Client: A phenylalanine stands out near the start of the target's chain, a large aromatic ring on a short strand. The protein is the bacterial toxin HigB-1, and the binder is a nanobody.

Target: MRFVIVSKKSLALYTELKGAERYPPGIVDAFFDAIAMIDAIQDDKELLAFRGYHFEKLKGKLKAFHSLRLNKQYRLLVKLLEDGEGKYFEIADIDDYH

Starting nanobody: QVQLVESGGGSVQAGGSLRLSCAASGSISSFVKVAWFRQAPGKGREGVAVIAGATTYADAVKGRFTISQDNAKNTLYLQMNSLKPEDTAMYYCAASKVFYPYSDPFDPSHFDYWGQGTQVTVSS

Co-folded model of the target and the binder:
Amino acid sequence: MRFVIVSKKSLALYTELKGAERYPPGIVDAFFDAIAMIDAIQDDKELLAFRGYHFEKLKGKLKAFHSLRLNKQYRLLVKLLEDGEGKYFEIADIDDYH
Amino acid sequence: QVQLVESGGGSVQAGGSLRLSCAASGSISSFVKVAWFRQAPGKGREGVAVIAGATTYADAVKGRFTISQDNAKNTLYLQMNSLKPEDTAMYYCAASKVFYPYSDPFDPSHFDYWGQGTQVTVSS
């Protein structure tokens, strides 16, 4: 699916690996794997088949977001939006949800 | 509403230097992309330099121009050294809150915020 990046931290990580040192080993790899999965799917419902991501809409202050879990502590925050070309993802930040 | 205002343009002889500034009325750190474009008479608007995670320069300015961002001063800069007559153009500051993967980083249609421009004239 189409995606865009709306976070400076995530963009710096995506383009330059900048800020990778703030995360435990494996989180940066999981971030790239999650974005590669988002890029490869045709519809957001396909993420539900990958149960390790626990793809879900959030509640409360984060109710505008969905998340993909990267491990037991970190998740990737995204928005699922739609325009004249169909659905797309906005890639936001890596969030510590523990 | 965010407004961008350029300054620091002027006339200079070839080999000279100028520093352009772009003041933002809102927080410039809220943009994921910031850039300088230029437009010479009779030509299209072309990208000069962009910060979008990575920094990218147009081939014509590599090694001579430096883009930088000062979040504390809410300002984007373009340091222009070793200026040439072909650098003569109207220079524009541009920004966006959205990064589009797999697109030309210099595609002007992917920038939503523009300044009014500042003239740079380089005489031989």

How should I read what follows?

Consultant: All structures here are computed, as is every verdict on whether a change strengthens, weakens or maintains binding; none is measured. Numbering runs sequentially along each chain, not by an antibody scheme. Each step alters the nanobody and is compared with the incumbent, the best design so far. The starting design has no reliable modelled position on the toxin.

Client: The first step is p.Phe99Asn, in CDR3.

Consultant: It is predicted to diminish binding. A large hydrophobic ring gives way to a small polar amide. Neither version docks convincingly, so I cannot point to a lost contact.

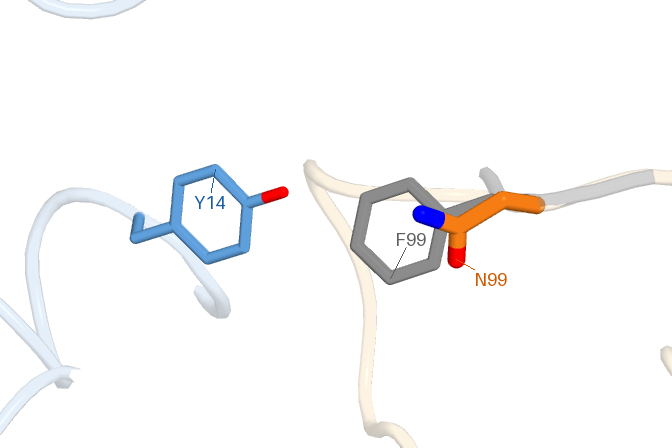
p.Phe99Asn near target Tyr14, with the old binder laid onto the new pose; in close-ups the old side chain is gray, the new one orange and the target's residues blue. Only one of the repeated predictions is pictured each time, with dashes for its possible hydrogen bonds; the discussion ignores those that don't recur across predictions.

Client: What about p.Phe99Met?

Consultant: This too is predicted to diminish binding. Methionine keeps the hydrophobic character but is flexible where the ring is flat and rigid. The placement remains uncertain, and Phe99 stays.

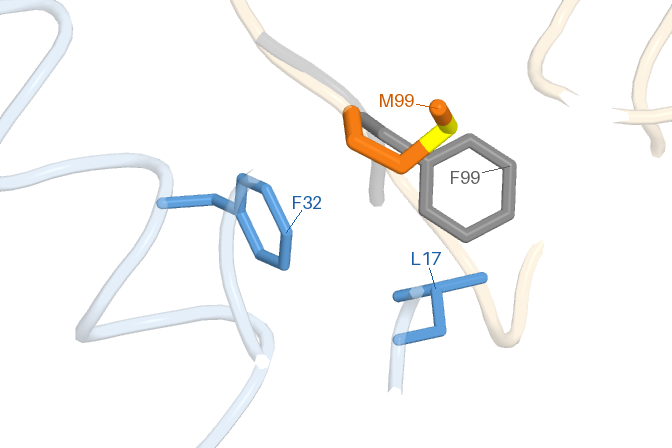
p.Phe99Met near target Leu17 and Phe32, with the old binder laid onto the new pose.

Client: In CDR2, how does p.Gly53Met fare?

Consultant: The change is predicted to diminish binding. It adds a long side chain and restricts the backbone more than glycine does, but without a trustworthy complex I cannot say whether either matters.

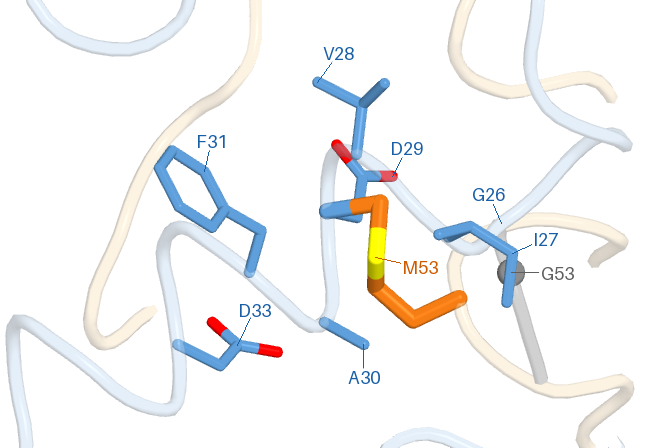
p.Gly53Met near target residues Gly26 to Phe31 and Asp33, with the old binder laid onto the new pose.

Client: And p.Gly53Glu?

Consultant: Glutamate is also predicted to diminish binding. It brings a negative charge as well as length, and the nanobody still finds no definite site. Gly53 remains.

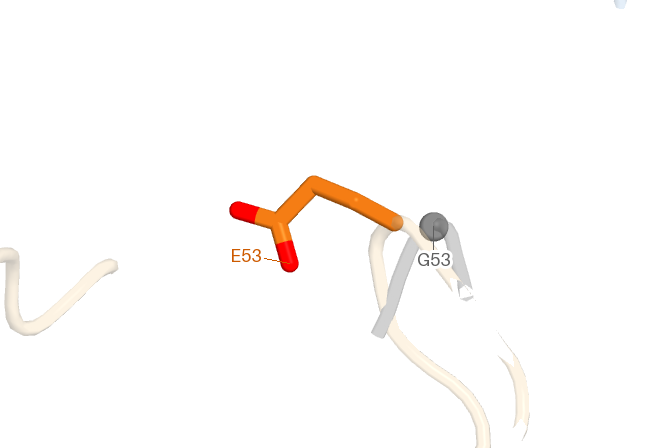
p.Gly53Glu, with the old binder laid onto the new pose and no target residue close enough to draw.

Client: Back in CDR3, what does p.Phe99Val do?

Consultant: It is predicted to diminish binding, again with no dependable contacts to inspect. Asparagine, methionine and valine all fall short of phenylalanine, which suggests that the ring's size or shape matters beyond simple hydrophobicity.

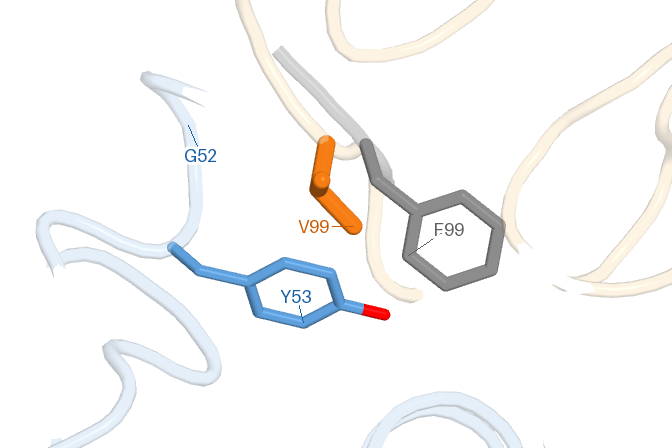
p.Phe99Val near target Gly52 and Tyr53, with the old binder laid onto the new pose.

Client: Next is p.Ala54Val, in CDR2.

Consultant: Predicted binding is essentially unchanged. The slightly larger, branched side chain leaves the docking as unresolved as before, and the starting design is still the incumbent.

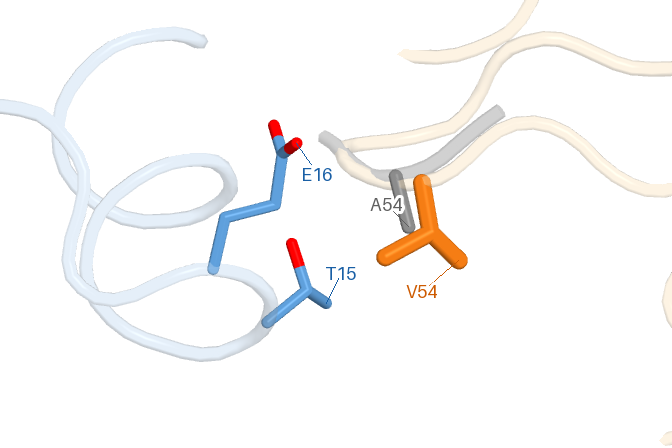
p.Ala54Val with target Thr15 and Glu16.

Client: What happens when p.Gly53Lys and p.Ala54Pro in CDR2 join p.Tyr100Glu in CDR3?

Consultant: The combination is predicted to diminish binding. It adds charges, stiffens CDR2 and removes an aromatic ring all at once. No credible complex emerges, and no single change can be blamed.

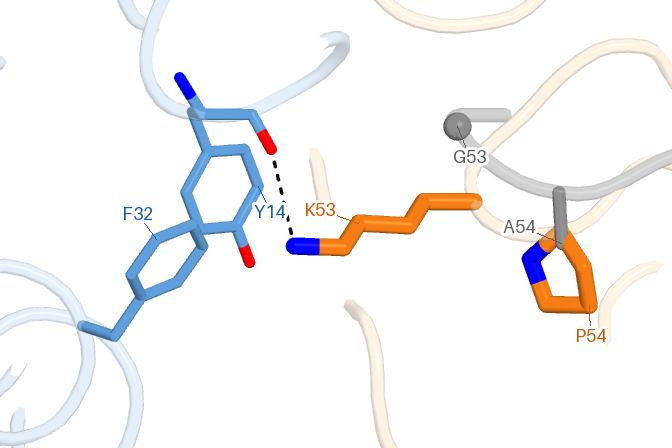
p.Gly53Lys and p.Ala54Pro near target Tyr14 and Phe32, with the old binder laid onto the new pose.

Client: Another step combines p.Val32Ile in CDR1, p.Gly53Ala in CDR2 and p.Tyr102His in CDR3.

Consultant: Together they are predicted to boost binding, and the nanobody now takes a defined position on the toxin's N-terminal strand and the helix after it. Binder Ile32 rests against target Val6, Ser7 and Leu11, while binder Ala53 also meets Leu11. Binder His102 only grazes target Phe3, Tyr14 and Asp39.

Isoleucine and alanine each add a little nonpolar surface, which plausibly suits the hydrophobic patch around Leu11. The changes arrive together, though, so none earns the credit alone. All are carried forward in the new incumbent.

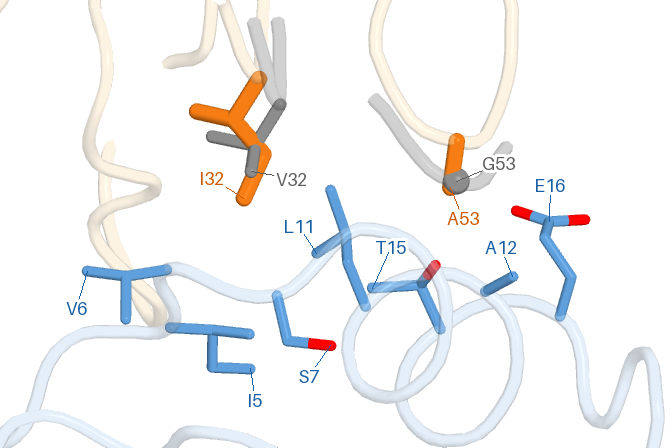
p.Val32Ile and p.Gly53Ala with target Ile5, Val6, Ser7, Leu11, Ala12, Thr15 and Glu16.

Client: On that background, what about p.Ala54Leu in CDR2?

Consultant: It is predicted to diminish binding sharply. Binder Ala54 lies at the fringe, just brushing target Glu16, and with leucine the whole placement becomes unreliable. A longer hydrophobic side chain may fit poorly beside that charged helix residue. Valine made little difference earlier, but in a design that had no settled position to lose. Ala54 stays.

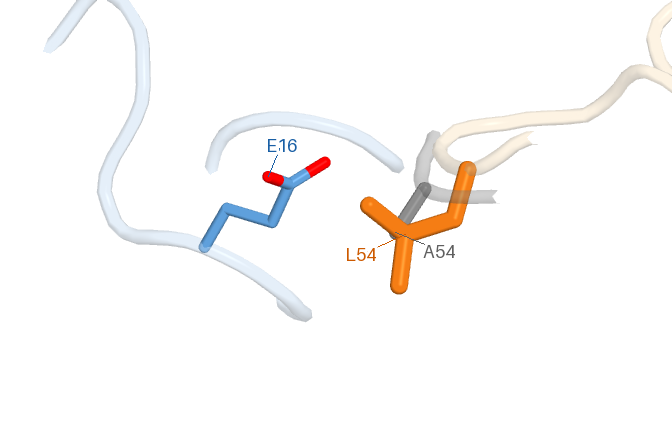
p.Ala54Leu with target Glu16.

Client: How does p.Val98Lys, in CDR3, turn out?

Consultant: This change is predicted to boost binding. Binder Val98 lies against target Val4 and Val6. Lysine keeps those contacts and adds a hydrogen bond to target Tyr88 and a salt bridge with target Glu90. Elsewhere, binder Ala53 gains contact with target Thr15.

The likely explanation is that lysine does two jobs: its hydrocarbon stem covers the valines, while its positive tip reaches polar partners that valine cannot engage. Lys98 joins the incumbent.

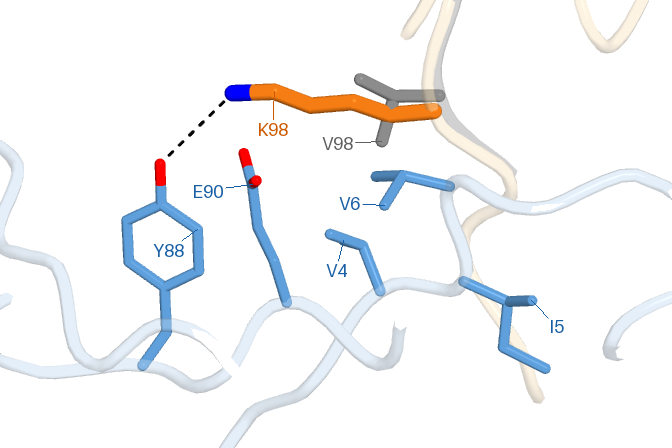
p.Val98Lys with target Val4, Ile5, Val6, Tyr88 and Glu90.

Client: Then come p.Ile32Lys in CDR1, with p.Lys98Ala and p.Pro101Met in CDR3.

Consultant: That set is predicted to diminish binding greatly, and the nanobody loses its defined position. In the incumbent, Ile32 sits on target Val6, Ser7 and Leu11, Lys98 reaches across the valines to target Tyr88 and Glu90, and Pro101 leans on target Phe3.

Lysine at 32 would bring charge to a largely nonpolar patch, alanine at 98 cannot make the salt bridge, and methionine at 101 releases proline's backbone constraint. Any of these could contribute. None is kept.

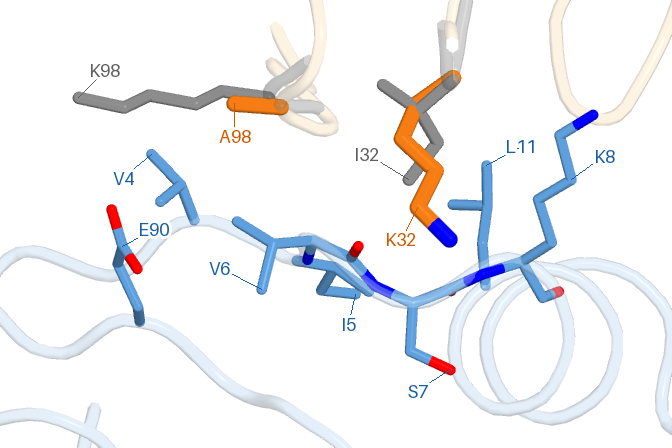
p.Ile32Lys and p.Lys98Ala with target Val4 to Lys8, Leu11 and Glu90, the variant laid onto the earlier design's pose.

Client: What does p.Pro101Val do by itself?

Consultant: Here it is predicted to diminish binding. Binder Pro101 contacts target Phe3, and valine extends that to target Ile5 and Tyr14. Meanwhile, binder Phe99 loses its contact with target Thr15. A broader footprint at one position does not guarantee a better design, and these contacts do not fully explain the result. The incumbent keeps its proline.

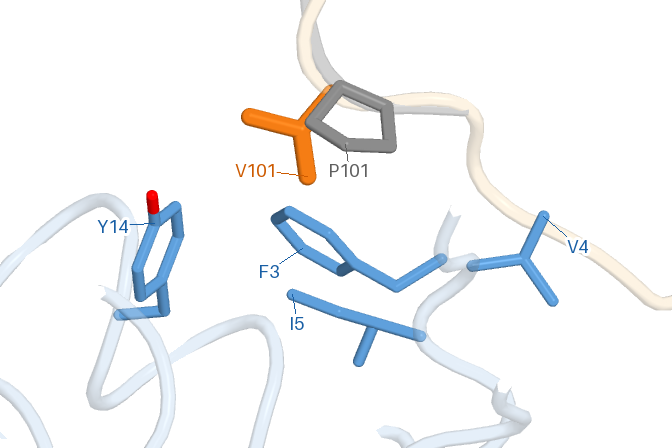
p.Pro101Val with target Phe3, Val4, Ile5 and Tyr14.

Client: And p.Lys97Tyr, also in CDR3?

Consultant: It is predicted to leave binding about the same. Lysine and tyrosine alike only skim target Ile5 and Val6, so this side chain seems to contribute little. Binder Ile32 picks up contact with target Lys8, to no evident benefit. Lys97 remains.

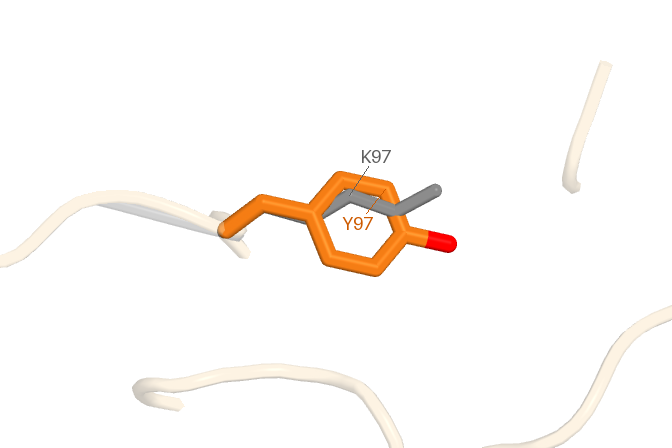
p.Lys97Tyr, with no target residue close enough to draw.

Client: What about p.Ser96Gly, near the base of CDR3?

Consultant: It is predicted to boost binding. Neither serine nor glycine makes a consistent contact with the toxin, so the interface offers no direct explanation. Glycine takes less room and allows more backbone angles, which might help the loop settle, but that is an inference. Gly96 is carried forward.

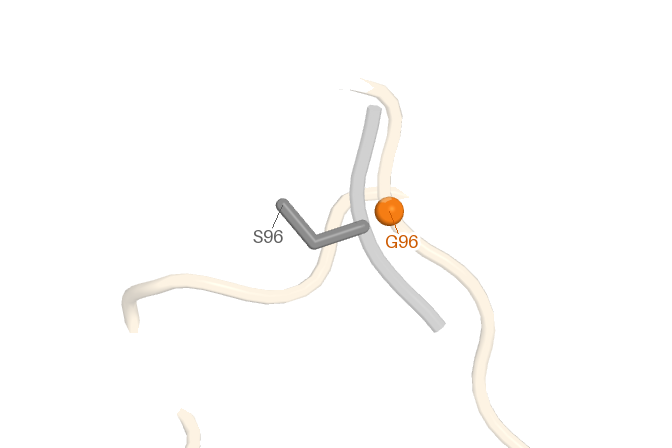
p.Ser96Gly, with no target residue close enough to draw.

Client: With Gly96 present, how does p.Lys97Tyr fare?

Consultant: Predicted binding again holds roughly steady. Both side chains keep the same marginal contact with target Ile5 and Val6. The position appears to accept either a positive charge or an aromatic ring, and the incumbent stands.

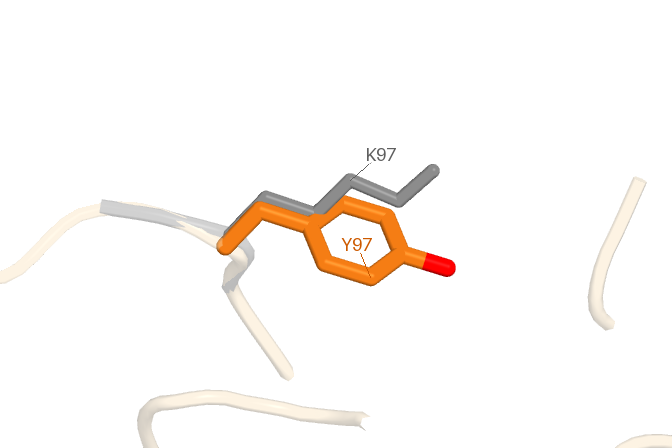
p.Lys97Tyr on the Gly96 background, with no target residue close enough to draw.

Client: And p.Pro101Val on this background?

Consultant: This time it is predicted to boost binding. As before, valine widens proline's contact with target Phe3 to include Ile5 and Tyr14. Binder Phe99 gives up its packing against target Ile5 and Thr15, but binder His102 now gains a hydrogen bond to target Asp39.

The two backgrounds differ only at position 96. Glycine there may let CDR3 seat the valine in that hydrophobic cluster while bringing the histidine into range. The mechanism is uncertain, but a change's predicted value clearly can depend on the rest of its loop. Val101 is kept.

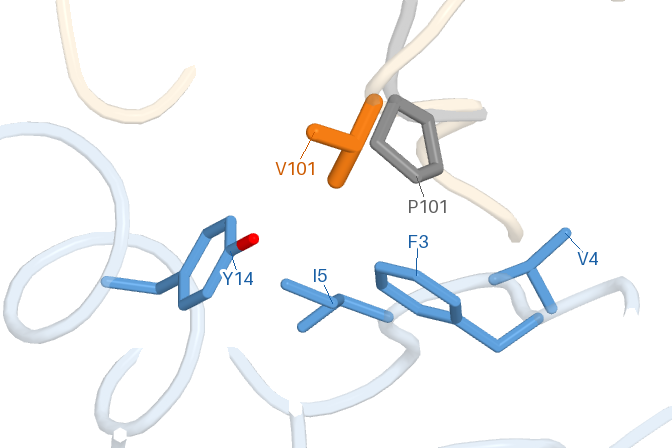
p.Pro101Val on the Gly96 background, with target Phe3, Val4, Ile5 and Tyr14.

Client: Which design is best overall?

Consultant: The one just reached, carrying p.Val32Ile, p.Gly53Ala, p.Ser96Gly, p.Val98Lys, p.Pro101Val and p.Tyr102His. It is predicted to bind far better than the start, with a confidently modelled interface.

Final nanobody: QVQLVESGGGSVQAGGSLRLSCAASGSISSFIKVAWFRQAPGKGREGVAVIAAATTYADAVKGRFTISQDNAKNTLYLQMNSLKPEDTAMYYCAAGKKFYVHSDPFDPSHFDYWGQGTQVTVSS

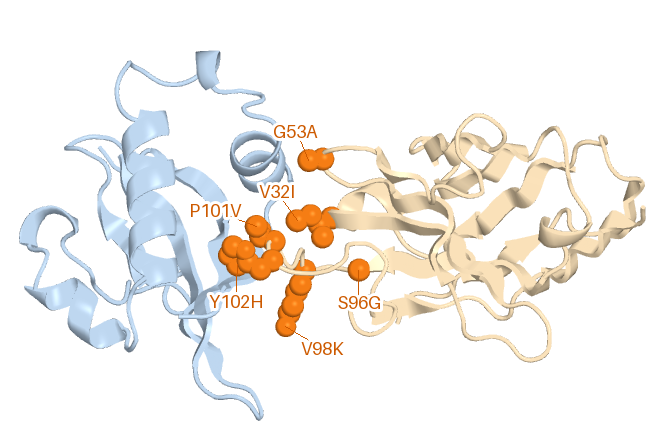
The whole final complex, with the target pale blue, the binder pale orange and the side chains that differ from the start as orange spheres.

Client: So what does this target want from a binder?

Consultant: The predictions favor nonpolar coverage of its N-terminal strand and adjoining helix, with polar partners at the edges. Binder Ile32 covers target Ile5, Val6 and Leu11, and the small Ala53 meets target Leu11 and Ala12. The backbones of binder Ser29 and Phe31 form hydrogen bonds to target Lys8.

CDR3 supplies the rest. Position 98 suits a long, positive side chain that crosses target Val4 and Val6 to reach Tyr88 and Glu90. Binder Phe99 pairs backbone to backbone with target Ile5 and rests on Leu11, while binder Tyr100 lies on target Val4. Position 101 suits a compact, branched hydrophobic residue against target Phe3, Ile5 and Tyr14, provided glycine occupies 96. Binder His102 combines a ring against target Phe3 with a hydrogen bond to Asp39.

The predictions argue against leucine at 54 and, on weaker evidence from uncertain complexes, against long side chains at 53 or losing the ring at 99. Charge at 32 and shortening Lys98 are suspect, though those appear only in combination. Tyrosine at 97 offers no expected gain.